# Substitutions in a minibinder against bacterial GTP cyclohydrolase

A phenylalanine, set among charged side chains on a surface helix, was the most distinctive residue of the site on the target, a bacterial GTP cyclohydrolase. An 87-residue minibinder faced this site with two helices. All structures and changes in binding described here were predicted by computation, and none was measured.

Target sequence: MFIIELSYIRPLDEIDFFMKAHLDFLESQYQQNRFIASGRKVPRNGGIILARADSRETIEQIVALDPFVKNKVAQATIIEFNPTMTLPGFDNLKEPACR

Starting design: SVEESREALEKFFDDAEELTRDFFDDFPLKIRKIREARQAGNERAAEYWTMRLEMAVDLFETYLDIVEKYGQRLLRELERAERGEPN

At the start, binder Phe12, Asp15, Ala16 and Leu19 in helix 1 and Tyr63, Ile66 and Val67 in helix 2 surrounded that phenylalanine, target Phe17. Each mutant was made from, and compared with, the best design so far, initially the starting design.

## 1. F23Q+V67F

The predicted effect of F23Q+V67F was strongly negative. Binder Phe23 in helix 1 had rested against target Lys20, and binder Val67 against target Phe17, but the mutant could not be placed reliably. Lost packing or crowding by the new ring could have been responsible.

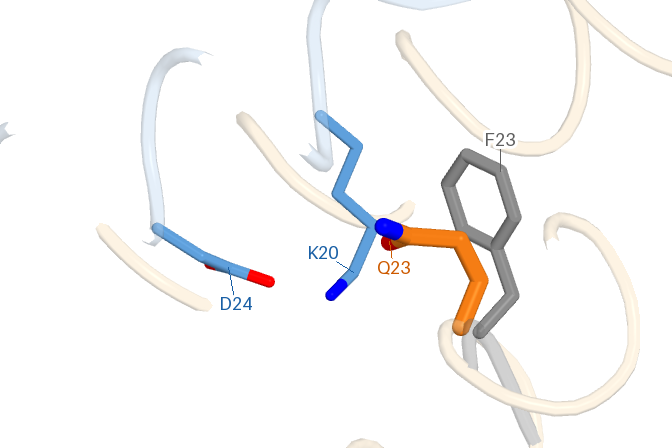
F23Q laid onto the earlier pose, with the old side chain gray, the new one orange, and target Lys20 and Asp24 blue. In every panel, a dashed line is a polar contact in that particular model; the description keeps to bonds found in a majority of the models.

## 2. T62K

T62K had a large negative predicted effect. Binder Thr62 in helix 2 had touched target Asp16, and no dependable complex emerged with lysine. Although lysine can pair with aspartate, its length may have been unsuitable at such close range.

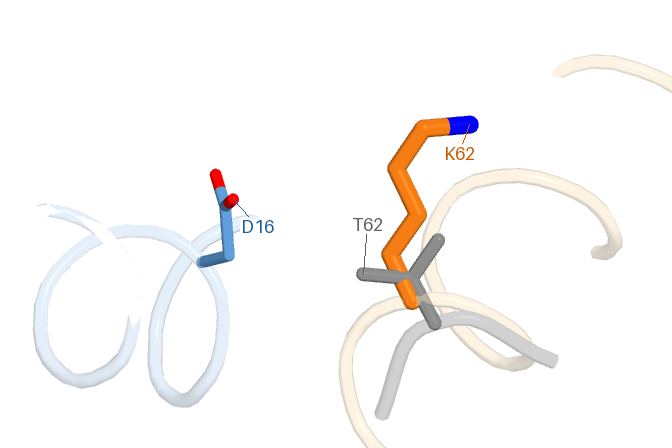
T62K laid onto the earlier pose, beside target Asp16.

## 3. L19N

For L19N, the predicted effect was sharply negative. Binder Leu19 had lain against target Phe17 and Phe18, whereas the mutant's position was uncertain. Asparagine is similar in size but polar, and probably made a poor partner for the rings.

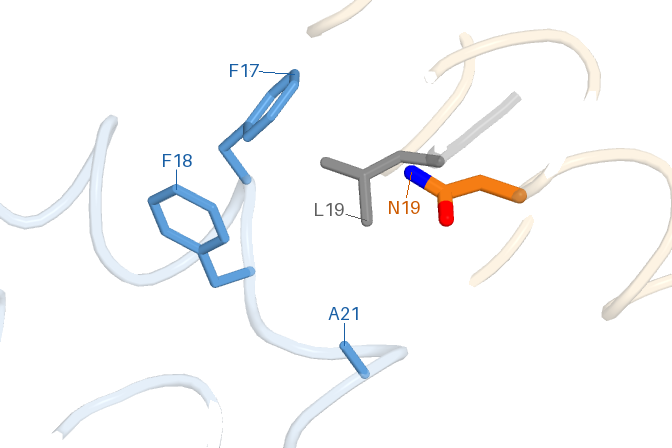
L19N with target Phe17, Phe18 and Ala21.

## 4. D22N+K69D

Together, D22N+K69D produced a strongly negative predicted effect. Binder Asp22 in helix 1 had only grazed target Lys20, while binder Lys69 in helix 2 had formed a salt bridge with target Asp13. The mutant lacked a clear binding mode. Repulsion between aspartates was plausible, but this pair alone could not assign the loss to either substitution.

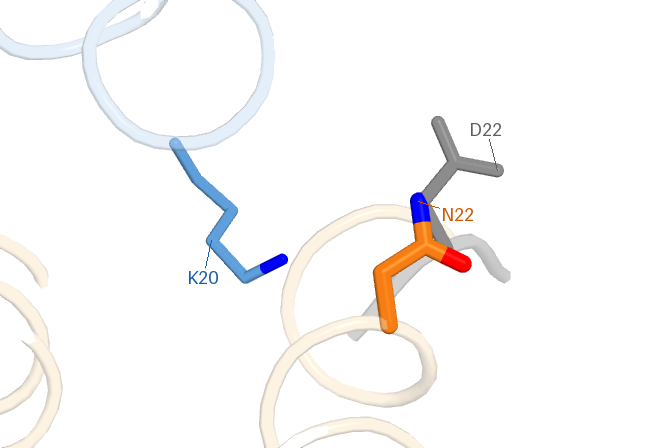
D22N with target Lys20.

## 5. D22N

With D22N alone, the predicted effect was again strongly negative. The complex was poorly defined even with binder Lys69 retained, so this substitution sufficed for a large loss. The marginal contact between binder Asp22 and target Lys20 did not explain it.

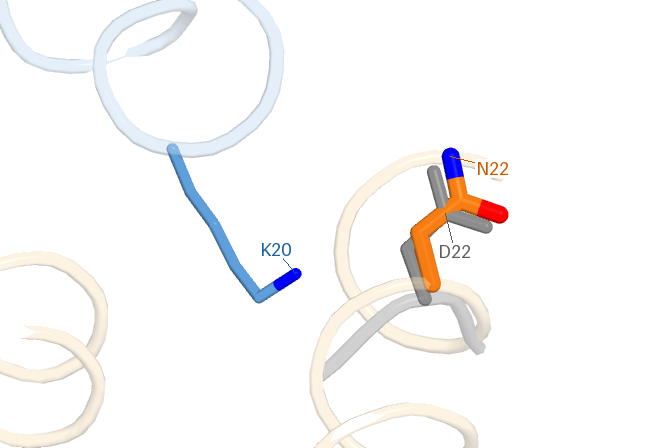
D22N superimposed on the earlier pose, near target Lys20.

## 6. D26E

D26E gave a large negative predicted effect. Binder Asp26 in helix 1 had lain against target Lys20 and formed a salt bridge with it. Glutamate preserved the charge yet left the pose in doubt, suggesting that side-chain length mattered here.

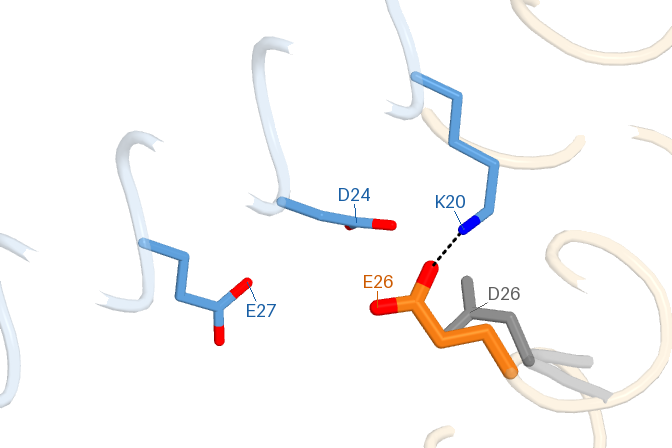
D26E with target Lys20, Asp24 and Glu27.

## 7. D15P+I66L

The predicted effect of D15P+I66L was negative. Binder Asp15 had contacted target Phe17, and binder Ile66 had met target Asp13, Asp16 and Phe17. No new contacts could be assigned with confidence. Proline might have disturbed helix 1, or leucine might have fitted poorly on helix 2.

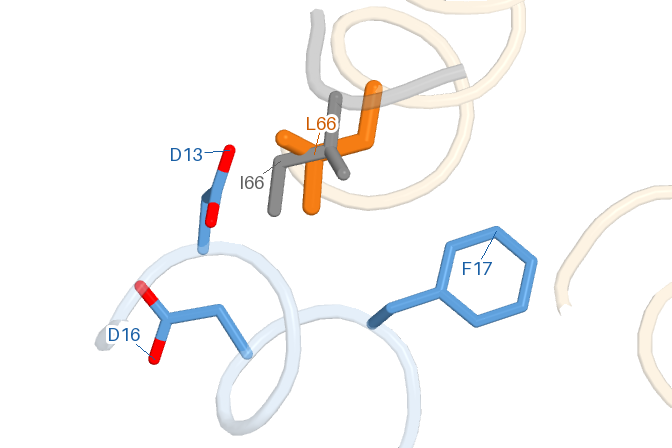
I66L with target Asp13, Asp16 and Phe17.

## 8. F12L

F12L was strongly negative in its predicted effect. The ring of binder Phe12 had met that of target Phe17, and leucine supported no convincing arrangement. Hydrophobicity alone was apparently insufficient without the reach or flat face of an aromatic side chain.

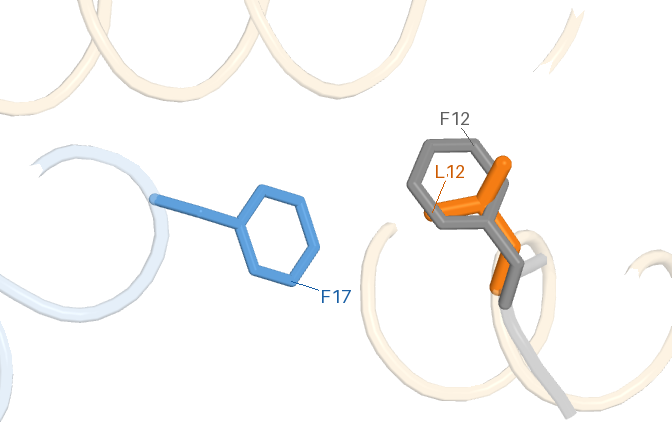
F12L laid onto the earlier pose, beside target Phe17.

## 9. I66L

On its own, I66L had a negative predicted effect. The packing of binder Ile66 against target Asp13, Asp16 and Phe17 gave way to an uncertain pose. Leucine has the same volume but branches farther from the backbone, where room may have been limited.

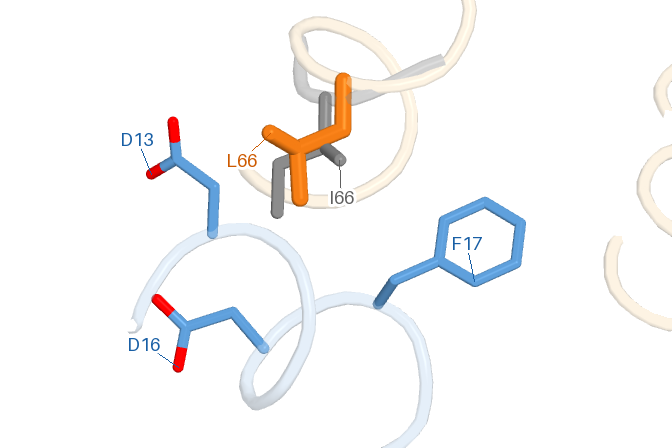
I66L beside target Asp13, Asp16 and Phe17.

## 10. F23D

A large negative predicted effect followed F23D. Binder Phe23 had offered a broad nonpolar surface to target Lys20, and aspartate gave no trustworthy complex despite its complementary charge. Consistent with mutant 1, covering the lysine's hydrocarbon stem seemed to be this position's role.

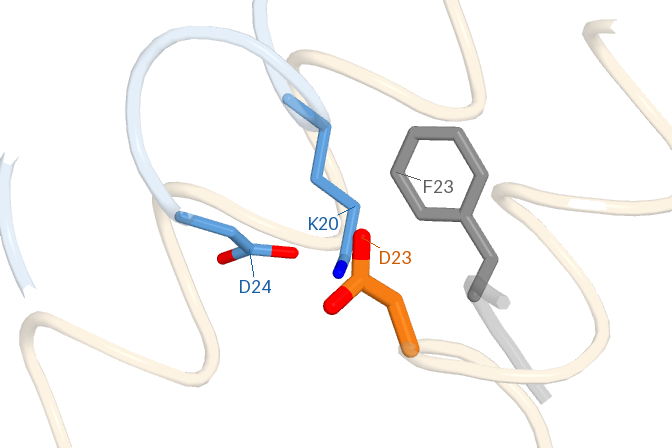
F23D superimposed on the earlier pose, with target Lys20 and Asp24.

## 11. D26Q

For D26Q, the predicted effect was strongly negative. Glutamine removed the charge that had paired binder Asp26 with target Lys20, and the binder's placement became unreliable. Glutamine and glutamate are both longer than aspartate, so length was a possible common cause.

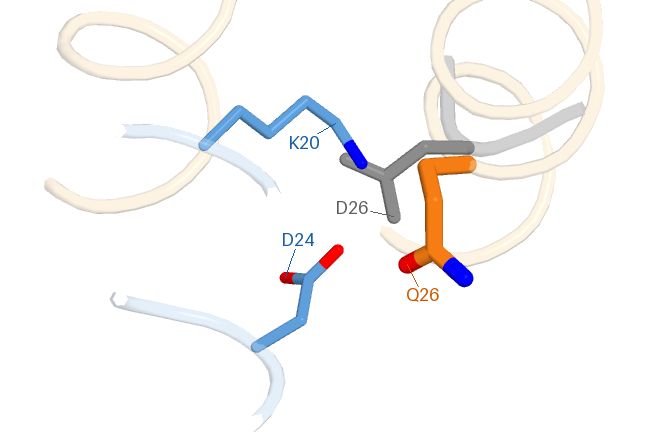
D26Q with target Lys20 and Asp24.

## 12. V67S

V67S had a large positive predicted effect, and the mutant became the best design so far. Binder Ser67 touched target Phe17, as valine had. Binder Lys11 gained a hydrogen bond to target Asn71, while binder Asp15 and Tyr70 gained packing against target Phe18 and Phe17, respectively.

The salt bridges from binder Asp26 and Lys69 were lost, as was the contact of binder Leu59 with target Met19. The smaller side chain may have let the helices settle differently around target Phe17, a reading compatible with the loss in mutant 1, which included a bulky residue here.

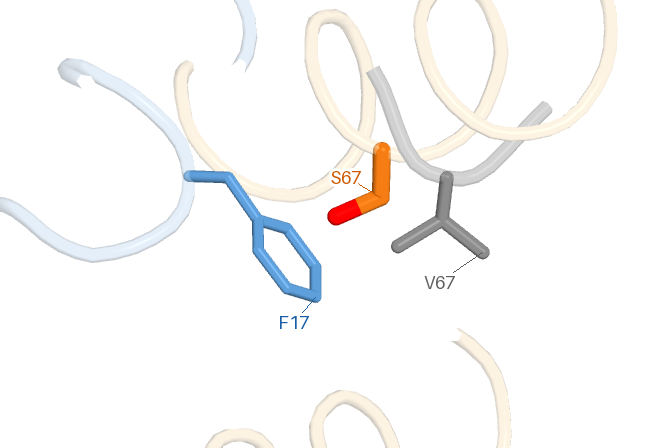
V67S with target Phe17.

## 13. A16F+D22S

Added to V67S, A16F+D22S had a positive predicted effect, and both substitutions were carried forward. Binder Phe16 kept alanine's contact with target Phe17 while offering a larger, aromatic surface. Binder Ser22 formed hydrogen bonds with target Lys20 and Asp24, including a backbone bond with the lysine that aspartate had scarcely reached. Binder Tyr70 lost a contact with target Asp13. Either substitution, or both, could have supplied the gain.

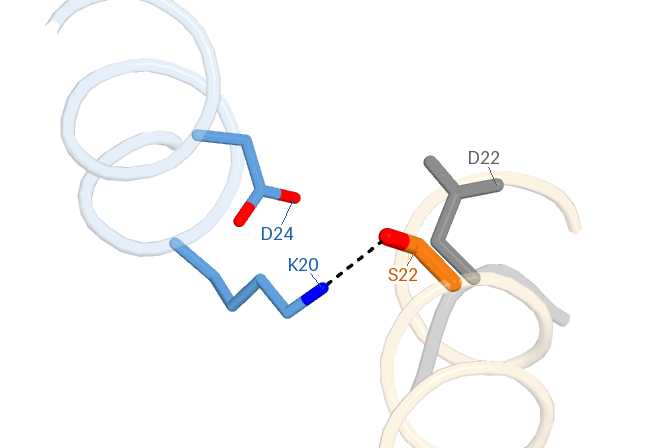
D22S with target Lys20 and Asp24.

## 14. F16V+D26P

The predicted effect of F16V+D26P was strongly negative. Binder Phe16 and Asp26 had leaned on target Phe17 and Lys20, respectively, but the mutant had no well-defined pose. Valine removed a ring and proline tends to break helices, although their contributions were not separated.

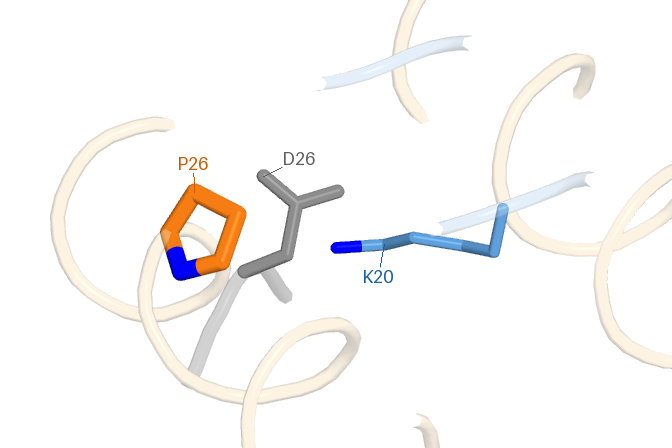
D26P laid onto the earlier pose, near target Lys20.

## 15. Y63K

Y63K produced a sharply negative predicted effect. Binder Tyr63 had flanked target Phe17, and the lysine mutant could not be positioned with confidence. A flexible, charged side chain probably could not replace this aromatic wall of the pocket.

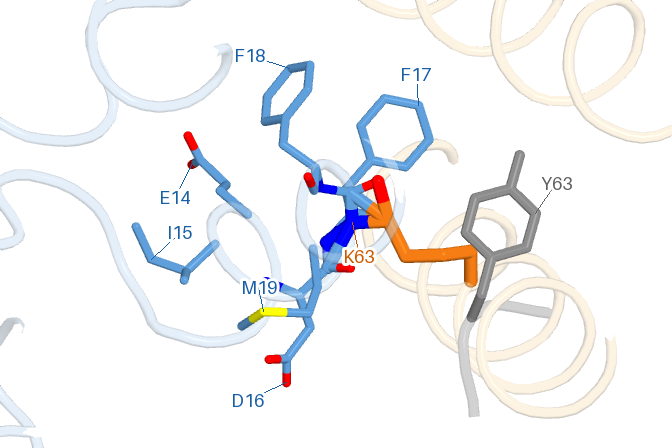
Y63K with target residues Glu14 through Met19, including Phe17.

## 16. I66A

With I66A, the predicted effect was positive, and the substitution was retained. Binder Ala66 preserved the contacts with target Asp13, Asp16 and Phe17. Along helix 2, binder Leu59 gained packing against target Met19 and Leu23, and binder Thr62 against target Asp16. Removing bulk may have allowed a closer fit, whereas leucine, tested in the starting design, had only redistributed it.

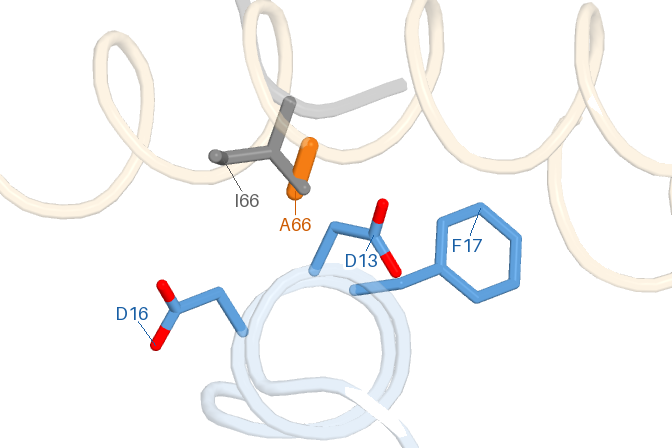
I66A with target Asp13, Asp16 and Phe17.

## 17. D15A

The predicted effect of D15A was essentially neutral, and the substitution was not kept. Binder Asp15 had touched target Phe17 and Phe18, while alanine reached only Phe17. Binder Lys11 lost its hydrogen bond to target Asn71, and binder Ser22 gained packing against target Lys20. These changes were presumably minor or offset one another.

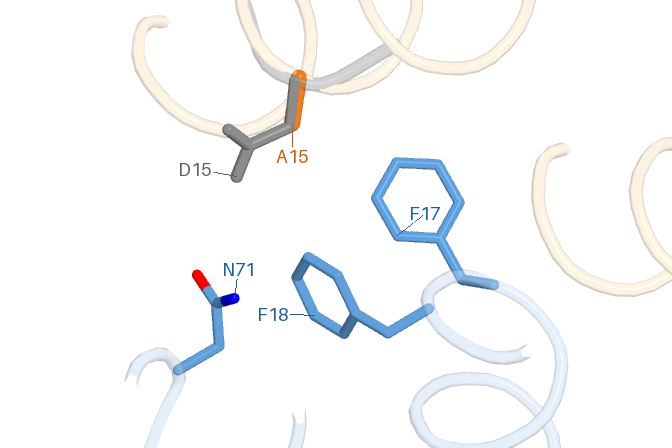
D15A with target Phe17, Phe18 and Asn71.

## The final design and the target's preferences

The best design overall was mutant 16, which carried A16F+D22S+I66A+V67S. Relative to the start, the predicted effect was strongly positive, and the interface was modelled with confidence.

Final design: SVEESREALEKFFDDFEELTRSFFDDFPLKIRKIREARQAGNERAAEYWTMRLEMAVDLFETYLDASEKYGQRLLRELERAERGEPN

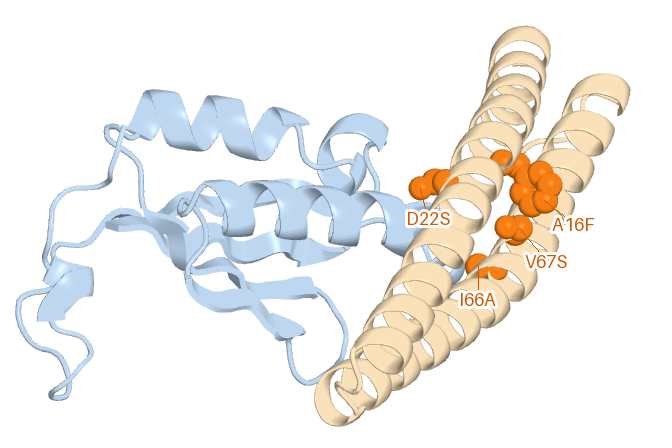
The whole final complex, with the target pale blue, the binder pale orange and the side chains that differ from the start as orange spheres.

The predictions favored an aromatic and aliphatic pocket around target Phe17, built from binder Phe12, Phe16, Leu19, Tyr63 and Tyr70. Beside these, they favored small residues, with alanine at binder position 66 and serine at 67. Binder Leu59 extended the packing to target Met19, Lys20 and Leu23.

Around target Lys20, the favored binder residues were an aromatic Phe23, a short Asp26 and a hydrogen-bonding Ser22, although Ser22 was introduced only together with Phe16. At the rim, binder Arg73 formed salt bridges with target Asp13 and Glu14 but lay near the like charge of target Arg10, and its contribution was untested.

The predictions disfavored leucine at binder positions 12 and 66, asparagine at 19 and 22, aspartate at 23, longer side chains at 26, and lysine at 62 and 63. Overall, they favored a close fit around target Phe17 over charges added opposite the target's own.